# Changing an antibody Fv against a putative DNA-binding protein

The target is a putative DNA-binding protein from Bacillaceae.

Target sequence: MDQERWGRRIKAYRKLKGYTQVEFSDAIGVSLSIVGEIERGKRKPTKEFLERTVETLGVPLVELEPPHEK

Starting Fv, with heavy (H:) and light (L:) chains each numbered sequentially: VH: QVQLVQSGAEVKKPGASVKVSCKASGYTFTNYFINWMRQAPGQGLEWMGWINIRNGVITYADKFQGRVTFTLDTSISTAYMELSRLRSDDTAVYYCARQPFLRVPPRNALDIWGQGTLVTVSS VL: DVVMTQSPLSLPVTLGQPASISCRSSQSLVEDDGITYLHWYLQKPGQSPQLLIYLVSNRFSGVPDRFSGSGSGTDFTLKISRVEAEDVGVYYCMQTFQNPRTFGQGTKLEIK

Modelled complex:
Amino acid sequence: MDQERWGRRIKAYRKLKGYTQVEFSDAIGVSLSIVGEIERGKRKPTKEFLERTVETLGVPLVELEPPHEK
Amino acid sequence: QVQLVQSGAEVKKPGASVKVSCKASGYTFTNYFINWMRQAPGQGLEWMGWINIRNGVITYADKFQGRVTFTLDTSISTAYMELSRLRSDDTAVYYCARQPFLRVPPRNALDIWGQGTLVTVSS
Amino acid sequence: DVVMTQSPLSLPVTLGQPASISCRSSQSLVEDDGITYLHWYLQKPGQSPQLLIYLVSNRFSGVPDRFSGSGSGTDFTLKISRVEAEDVGVYYCMQTFQNPRTFGQGTKLEIK
């Protein structure tokens, strides 16, 4: 269930950087509905979504990525 | 002084295109979104979309998707809106307005508006 | 789309008297972190809209304290404690909770 772990980490880093979900969706150009589904683990983040997240939040992909099976 | 100055009024025929400019001064252009709105004569405001100046990401309102294009020239702090295949019901005043990028007041609101550009579409 | 409904659409007011404008959204504008994405604008005759109130109740810089905003969830109110001649124009509420951003129909305030 990597998409649940991705969702939780994306949410955690978004909040750490001080973005509301609305502000984050605005900044990356993705609908609020899609951001919400990703954060709740109901939708898998695409490569493009992750790239925009890394750029917007200033968090390297390696930090954003869920720890591998540990 | 912080301001957005738009290009002058235009008269167009149906089927033509119009390109409205919005020049920013007095602030750091790349720290804001530029929103585009329009207002038909005697009517309310309608949001057309925006462009995130920092990263170039654009969102168009579905109603205008396929007819509107937002572009930038950051070297002169200017945003452009081009509307194609004009119809008579596109007659309106077109506005640009800035929105803060992050948690800067007035957070998420449109604090500075251009003066408006009247576009008249008539045969 | 989020539908924003204002009432009244026409508001004649006597100078010095209070005025109240209602705005209702078709869905909640409150995010999980408690922020509510509702703003108020005034468009004076012949002018561009100008920001009055952002995020329900925050007065924008330079806006007189006779203007106040309140509300929660889907129901919002703009109040003017004592109407002055310079307050004439059309008042709009706007939501920025989701795209497309939408405005109310406008409330035209006139001095009677």

Every structure and every gain or loss in binding described here is a computed prediction, not a measurement.

## 1. H:R107Y + H:N108R

Both changes sit in CDR-H3, where H:R107 forms a salt bridge with target E23 and H:N108 hydrogen-bonds to target D26. (Residues without a prefix are always the target's.)

The mutant scores below the starting design, which remains the incumbent. Neither new side chain is placed reliably. Disturbing the polar contacts with this acidic patch is the likely cost, though the changes cannot be judged separately.

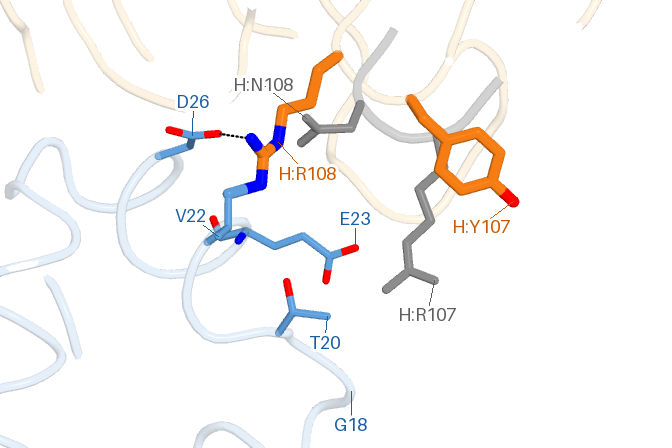
H:R107Y + H:N108R near target E23 and D26, with old side chains in gray, new ones in orange and target residues in blue. These views use one predicted model apiece and draw its polar contacts as dashes; the description keeps to bonds found in a majority of the models.

## 2. L:F97L

In CDR-L3, the ring of L:F97 rests against target V22 and L32.

By the score, leucine is inferior, and phenylalanine stays. The new side chain's position is uncertain, but a smaller group may cover this hydrophobic patch less well.

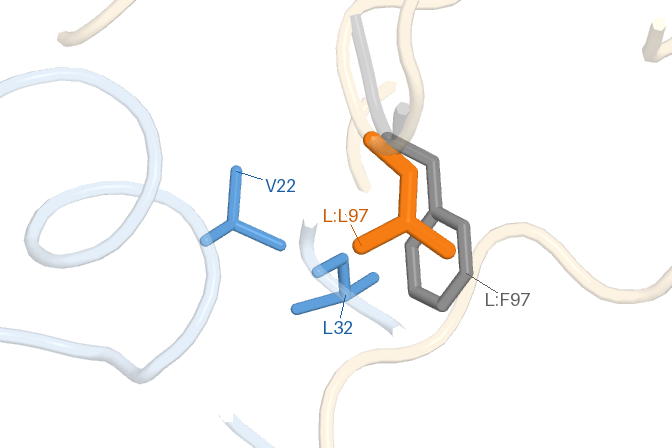
L:F97L beside target V22 and L32, with the mutant laid onto the earlier design's pose.

## 3. H:F101V + L:E31D

H:F101 in CDR-H3 only grazes Y19. L:E31 in CDR-L1 lies along T20, Q21 and V22, hydrogen-bonding to T20 and to the backbone of Q21 and V22.

This mutant scores above the incumbent and replaces it. H:V101 brushes Y19 and A27, while L:D31 keeps only the packing against Q21. Nearby, L:D32 now hydrogen-bonds to Q21 through both backbone and side chain, and H:R107 bonds to the backbone of G18. Shorter side chains may let the loops settle differently, but neither change can be credited alone.

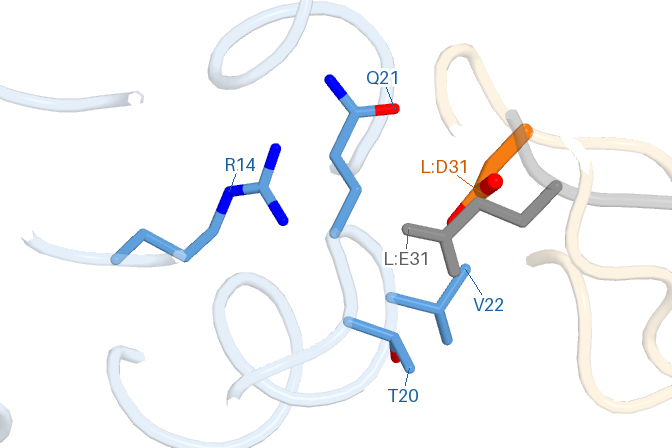
L:E31D with target R14, T20, Q21 and V22.

## 4. H:F33N + L:D31Q

H:F33 in CDR-H1 lies against D26, and L:D31 against Q21.

The pair is inferior to the incumbent by the score. H:N33 makes no lasting contact. L:Q31 hydrogen-bonds to Q21 and reaches V22, and H:R103 and L:D33 add contacts, but the bonds just gained by L:D32 and H:R107 disappear. Glutamine is as long as the original glutamate and may undo that arrangement; losing the aromatic ring could also matter.

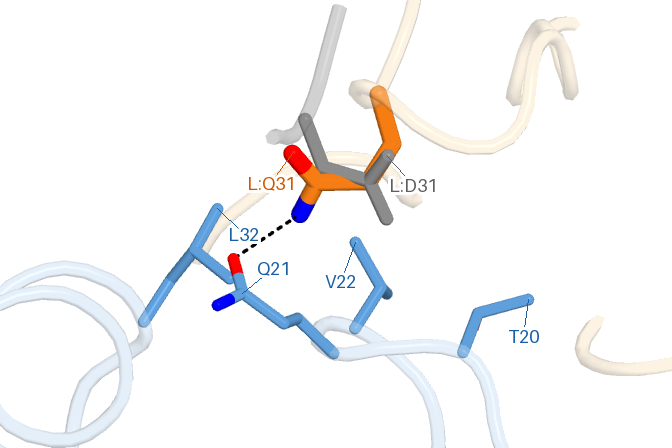
L:D31Q among target T20, Q21 and V22.

## 5. H:N55W

H:N55, in CDR-H2, hydrogen-bonds to the backbone of A27.

Tryptophan scores below the incumbent. It keeps that bond and spreads over target I28, R52 and E55, while H:N52, H:R54 and H:V57 also gain contacts. However, L:D32 loses its hydrogen bonds to Q21, and H:R107 its bond to G18. The bulky ring may shift the whole binder, improving the local fit at the expense of distant contacts.

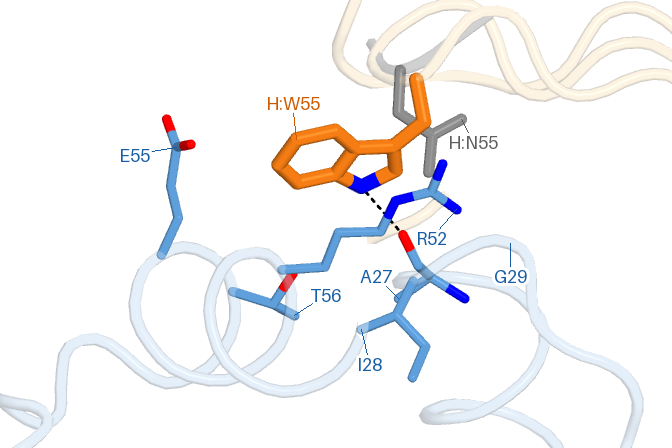
H:N55W near target A27, I28, R52 and E55, with the old binder laid onto the new pose.

## 6. L:I35Y + L:R101G

L:I35 in CDR-L1 touches T20, and L:R101 in CDR-L3 forms a salt bridge with D26.

The result scores far below the incumbent, and neither new residue can be located with confidence. Glycine cannot balance the charge of D26, a plausible cause, although a large tyrosine beside T20 may contribute.

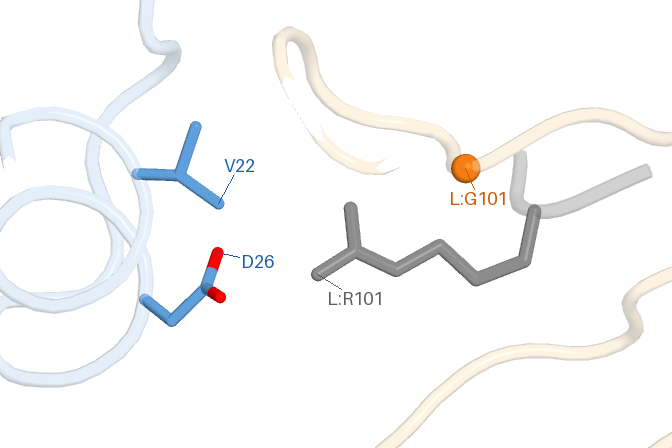
L:R101G with target V22 and D26.

## 7. L:Y37D

L:Y37 in CDR-L1 hydrogen-bonds to T20 and leans on V22.

Aspartate is inferior by the score. It still touches V22, and H:N108 gains contact with E23, but the bond to T20 is gone. Aspartate is probably too short to stand in for the tyrosine hydroxyl, and its charge may sit poorly near acidic E23.

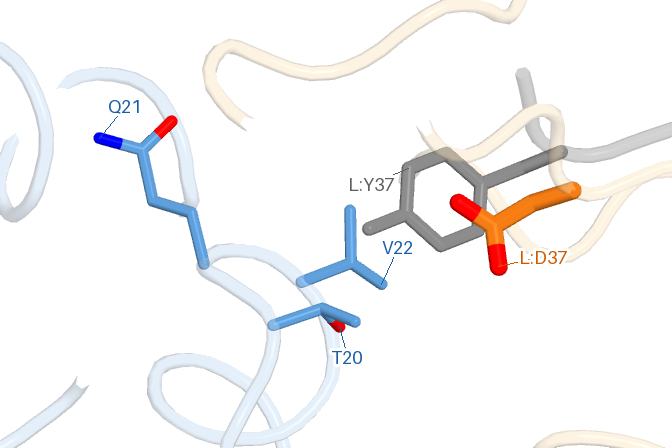
L:Y37D beside target T20, Q21 and V22.

## 8. H:V57L

H:V57 in CDR-H2 makes only glancing contact with target G29 and R52.

Leucine is superior by the score, so this mutant becomes the incumbent. H:L57 packs against I28, and H:Q99 in CDR-H3 gains a hydrogen bond to D26. The extra carbon seems to close a small gap without displacing other contacts.

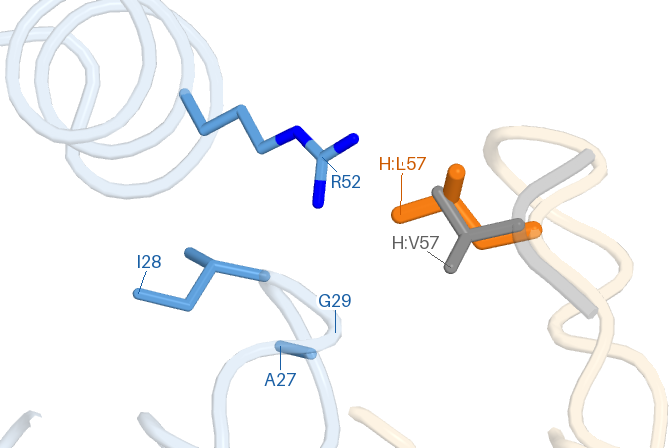
H:V57L near target I28, G29 and R52.

## 9. L:D32W + L:I35E

L:D32 in CDR-L1 packs against Q21, hydrogen-bonds to it and forms a salt bridge with R40. L:I35 rests on T20.

Together the changes score far below the incumbent. Their contacts cannot be assigned reliably. Tryptophan lacks the charge to pair with R40, and glutamate puts a charge where a nonpolar contact was; either could be responsible.

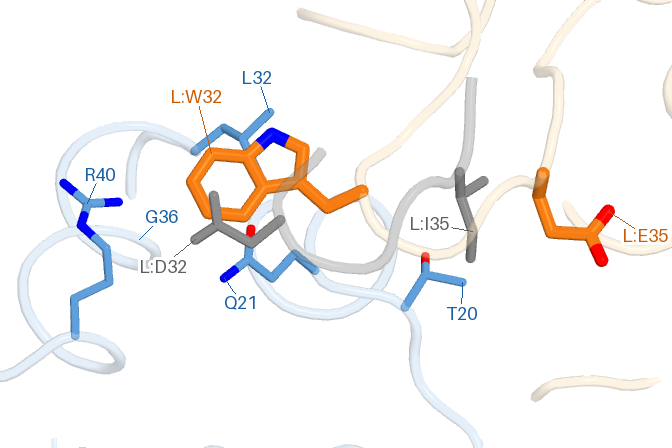
L:D32W + L:I35E with target T20, Q21 and R40.

## 10. H:V101M + L:R101N

H:V101 lightly brushes Y19 and A27, whereas L:R101 pairs with the charge of D26.

By the score, this mutant is far inferior. H:M101 stays at the margin, grazing Y19. L:N101 holds no stable contact, and both H:Q99 and H:N108 lose their hydrogen bonds to D26. This suggests that the arginine supports a wider polar network, though the methionine's effect is not isolated.

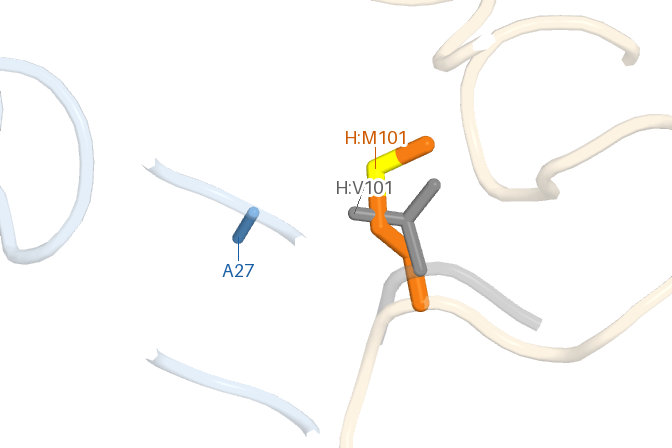
H:V101M beside target A27.

## 11. L:F97L

The change from mutant 2 returns on the current incumbent, where L:F97 contacts target L32.

Once more it scores below the incumbent. Leucine touches the same target residue, so the contacts do not explain the drop. The broader surface of an aromatic ring may simply fit better.

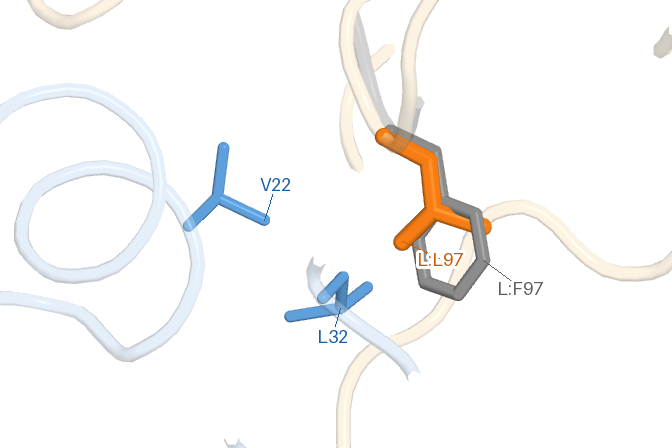
L:F97L with target V22 and L32.

## 12. L:D32S + L:I35H

L:D32 engages Q21 and R40, while L:I35 sits against T20.

The mutant scores far below the incumbent. L:H35 preserves the T20 contact, but L:S32 retains only a side-chain hydrogen bond to Q21. L:D31 also leaves Q21, and H:Q99 loses its bond to D26. The contacts point to the missing aspartate as the likelier cause, since neutral serine cannot form the salt bridge with R40.

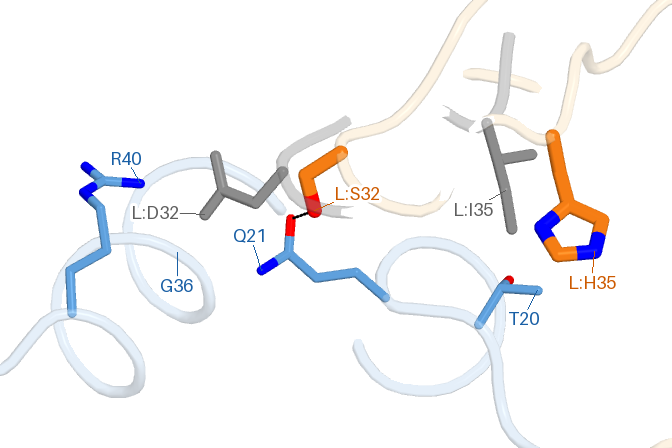
L:D32S + L:I35H near target T20, Q21 and R40.

## 13. L:Y37M + L:R101N

L:Y37 bonds to T20 and touches V22; L:R101 supplies the salt bridge to D26.

This combination is inferior by the score. Methionine packs against T20 and V22 without a hydrogen bond. As in mutant 10, L:N101 has no steady partner, and D26 loses its bonds from H:Q99 and H:N108. Here, though, H:N108 turns to E23, and L:D31 moves from Q21 to T20 and V22. These substitute contacts may explain why the drop is smaller than in that mutant.

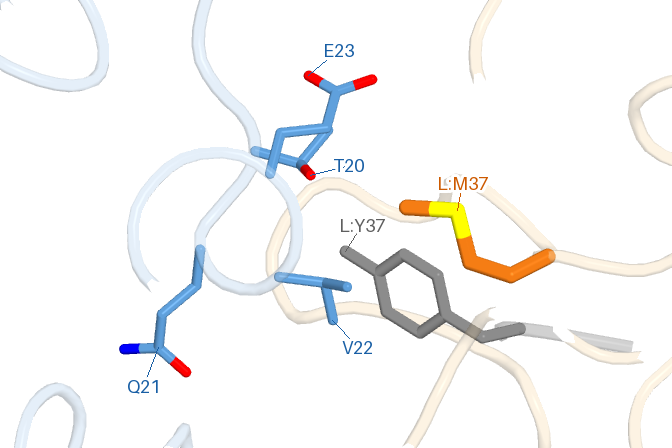
L:Y37M among target T20, V22 and E23.

## 14. H:R54I + L:D32N

H:R54 in CDR-H2 scarcely reaches Y19. L:D32 hydrogen-bonds to Q21 and pairs with R40.

The score puts this mutant far below the incumbent. H:I54 only skims E55, and L:N32 keeps just a side-chain hydrogen bond to Q21. Its neighbours rearrange: L:D31 shifts from Q21 to V22, and L:D33 trades its salt bridge with K15 for a bond to the Q21 backbone. H:Q99 again loses its bond to D26. Asparagine nearly matches aspartate in shape, so the lost charge is a likely cause, although H:R54I may share the blame.

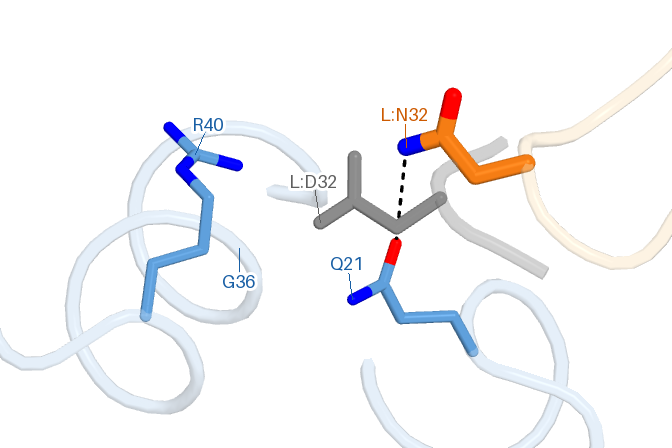
L:D32N with target Q21, G36 and R40.

## 15. H:R103P + L:I35H

H:R103 in CDR-H3 hydrogen-bonds to the backbone of K17 and lies against G18. L:I35 contacts T20.

The mutant scores above the incumbent, and both changes are kept. H:P103 gives up the hydrogen bond but packs against G18 and Y19. L:H35 stays on T20, and L:D33 loses its salt bridge with K15. Proline may stiffen CDR-H3 in a shape that suits this target loop, though neither change is tested alone. That histidine is tolerated here further implicates L:D32S in mutant 12.

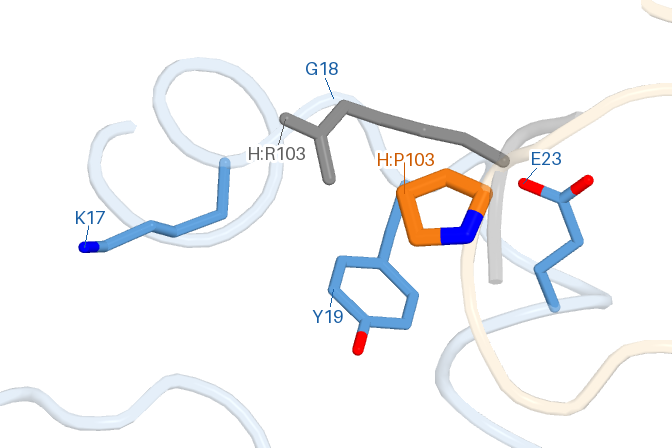
H:R103P beside target K17, G18 and Y19.

## The final design

Mutant 15 is the best overall and scores far above the start. It carries H:V57L + H:F101V + H:R103P + L:E31D + L:I35H, and its interface is predicted with confidence.

Final sequence: VH: QVQLVQSGAEVKKPGASVKVSCKASGYTFTNYFINWMRQAPGQGLEWMGWINIRNGLITYADKFQGRVTFTLDTSISTAYMELSRLRSDDTAVYYCARQPVLPVPPRNALDIWGQGTLVTVSS VL: DVVMTQSPLSLPVTLGQPASISCRSSQSLVDDDGHTYLHWYLQKPGQSPQLLIYLVSNRFSGVPDRFSGSGSGTDFTLKISRVEAEDVGVYYCMQTFQNPRTFGQGTKLEIK

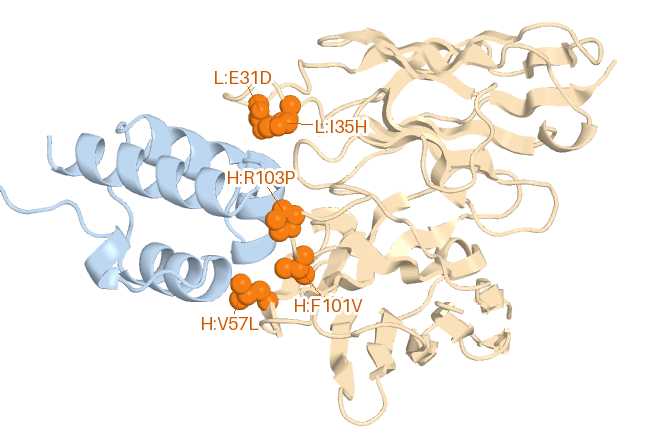
The whole final complex, with the target in pale blue, the binder in pale orange and side chains that differ from the start as orange spheres.

## What this target wants from a binder

The predictions favor matched charges. The acidic helix face takes arginines, with L:R101 on D26 and H:R107 on E23. Around D26, the amides of H:Q99 and H:N108 supply hydrogen bonds, and the rings of H:F33 and H:W50 supply packing. The basic residues take aspartates: L:D32 links Q21 and R40, while L:D33 ends up paired with K11 and R14. Every mutant replacing L:R101 or L:D32 scores below its incumbent, usually far below, although each carries a second change.

Around these sites, the predictions favor tyrosine at L:37 for T20 and V22, phenylalanine at L:97 for target L32, and leucine at H:57, which first meets I28 and in the final design rests on R52. Asparagines at H:52 and H:55 bond to the A27 backbone. The compact H:V101, H:P103 and L:D31, along with L:H35, are supported only as parts of pairs.

The predictions argue against neutralizing the charges facing D26 and R40, shrinking the light-chain aromatics, or putting tryptophan at H:55. Added local contacts do not appear to pay when the hydrogen bonds around Q21 or D26 are lost in exchange.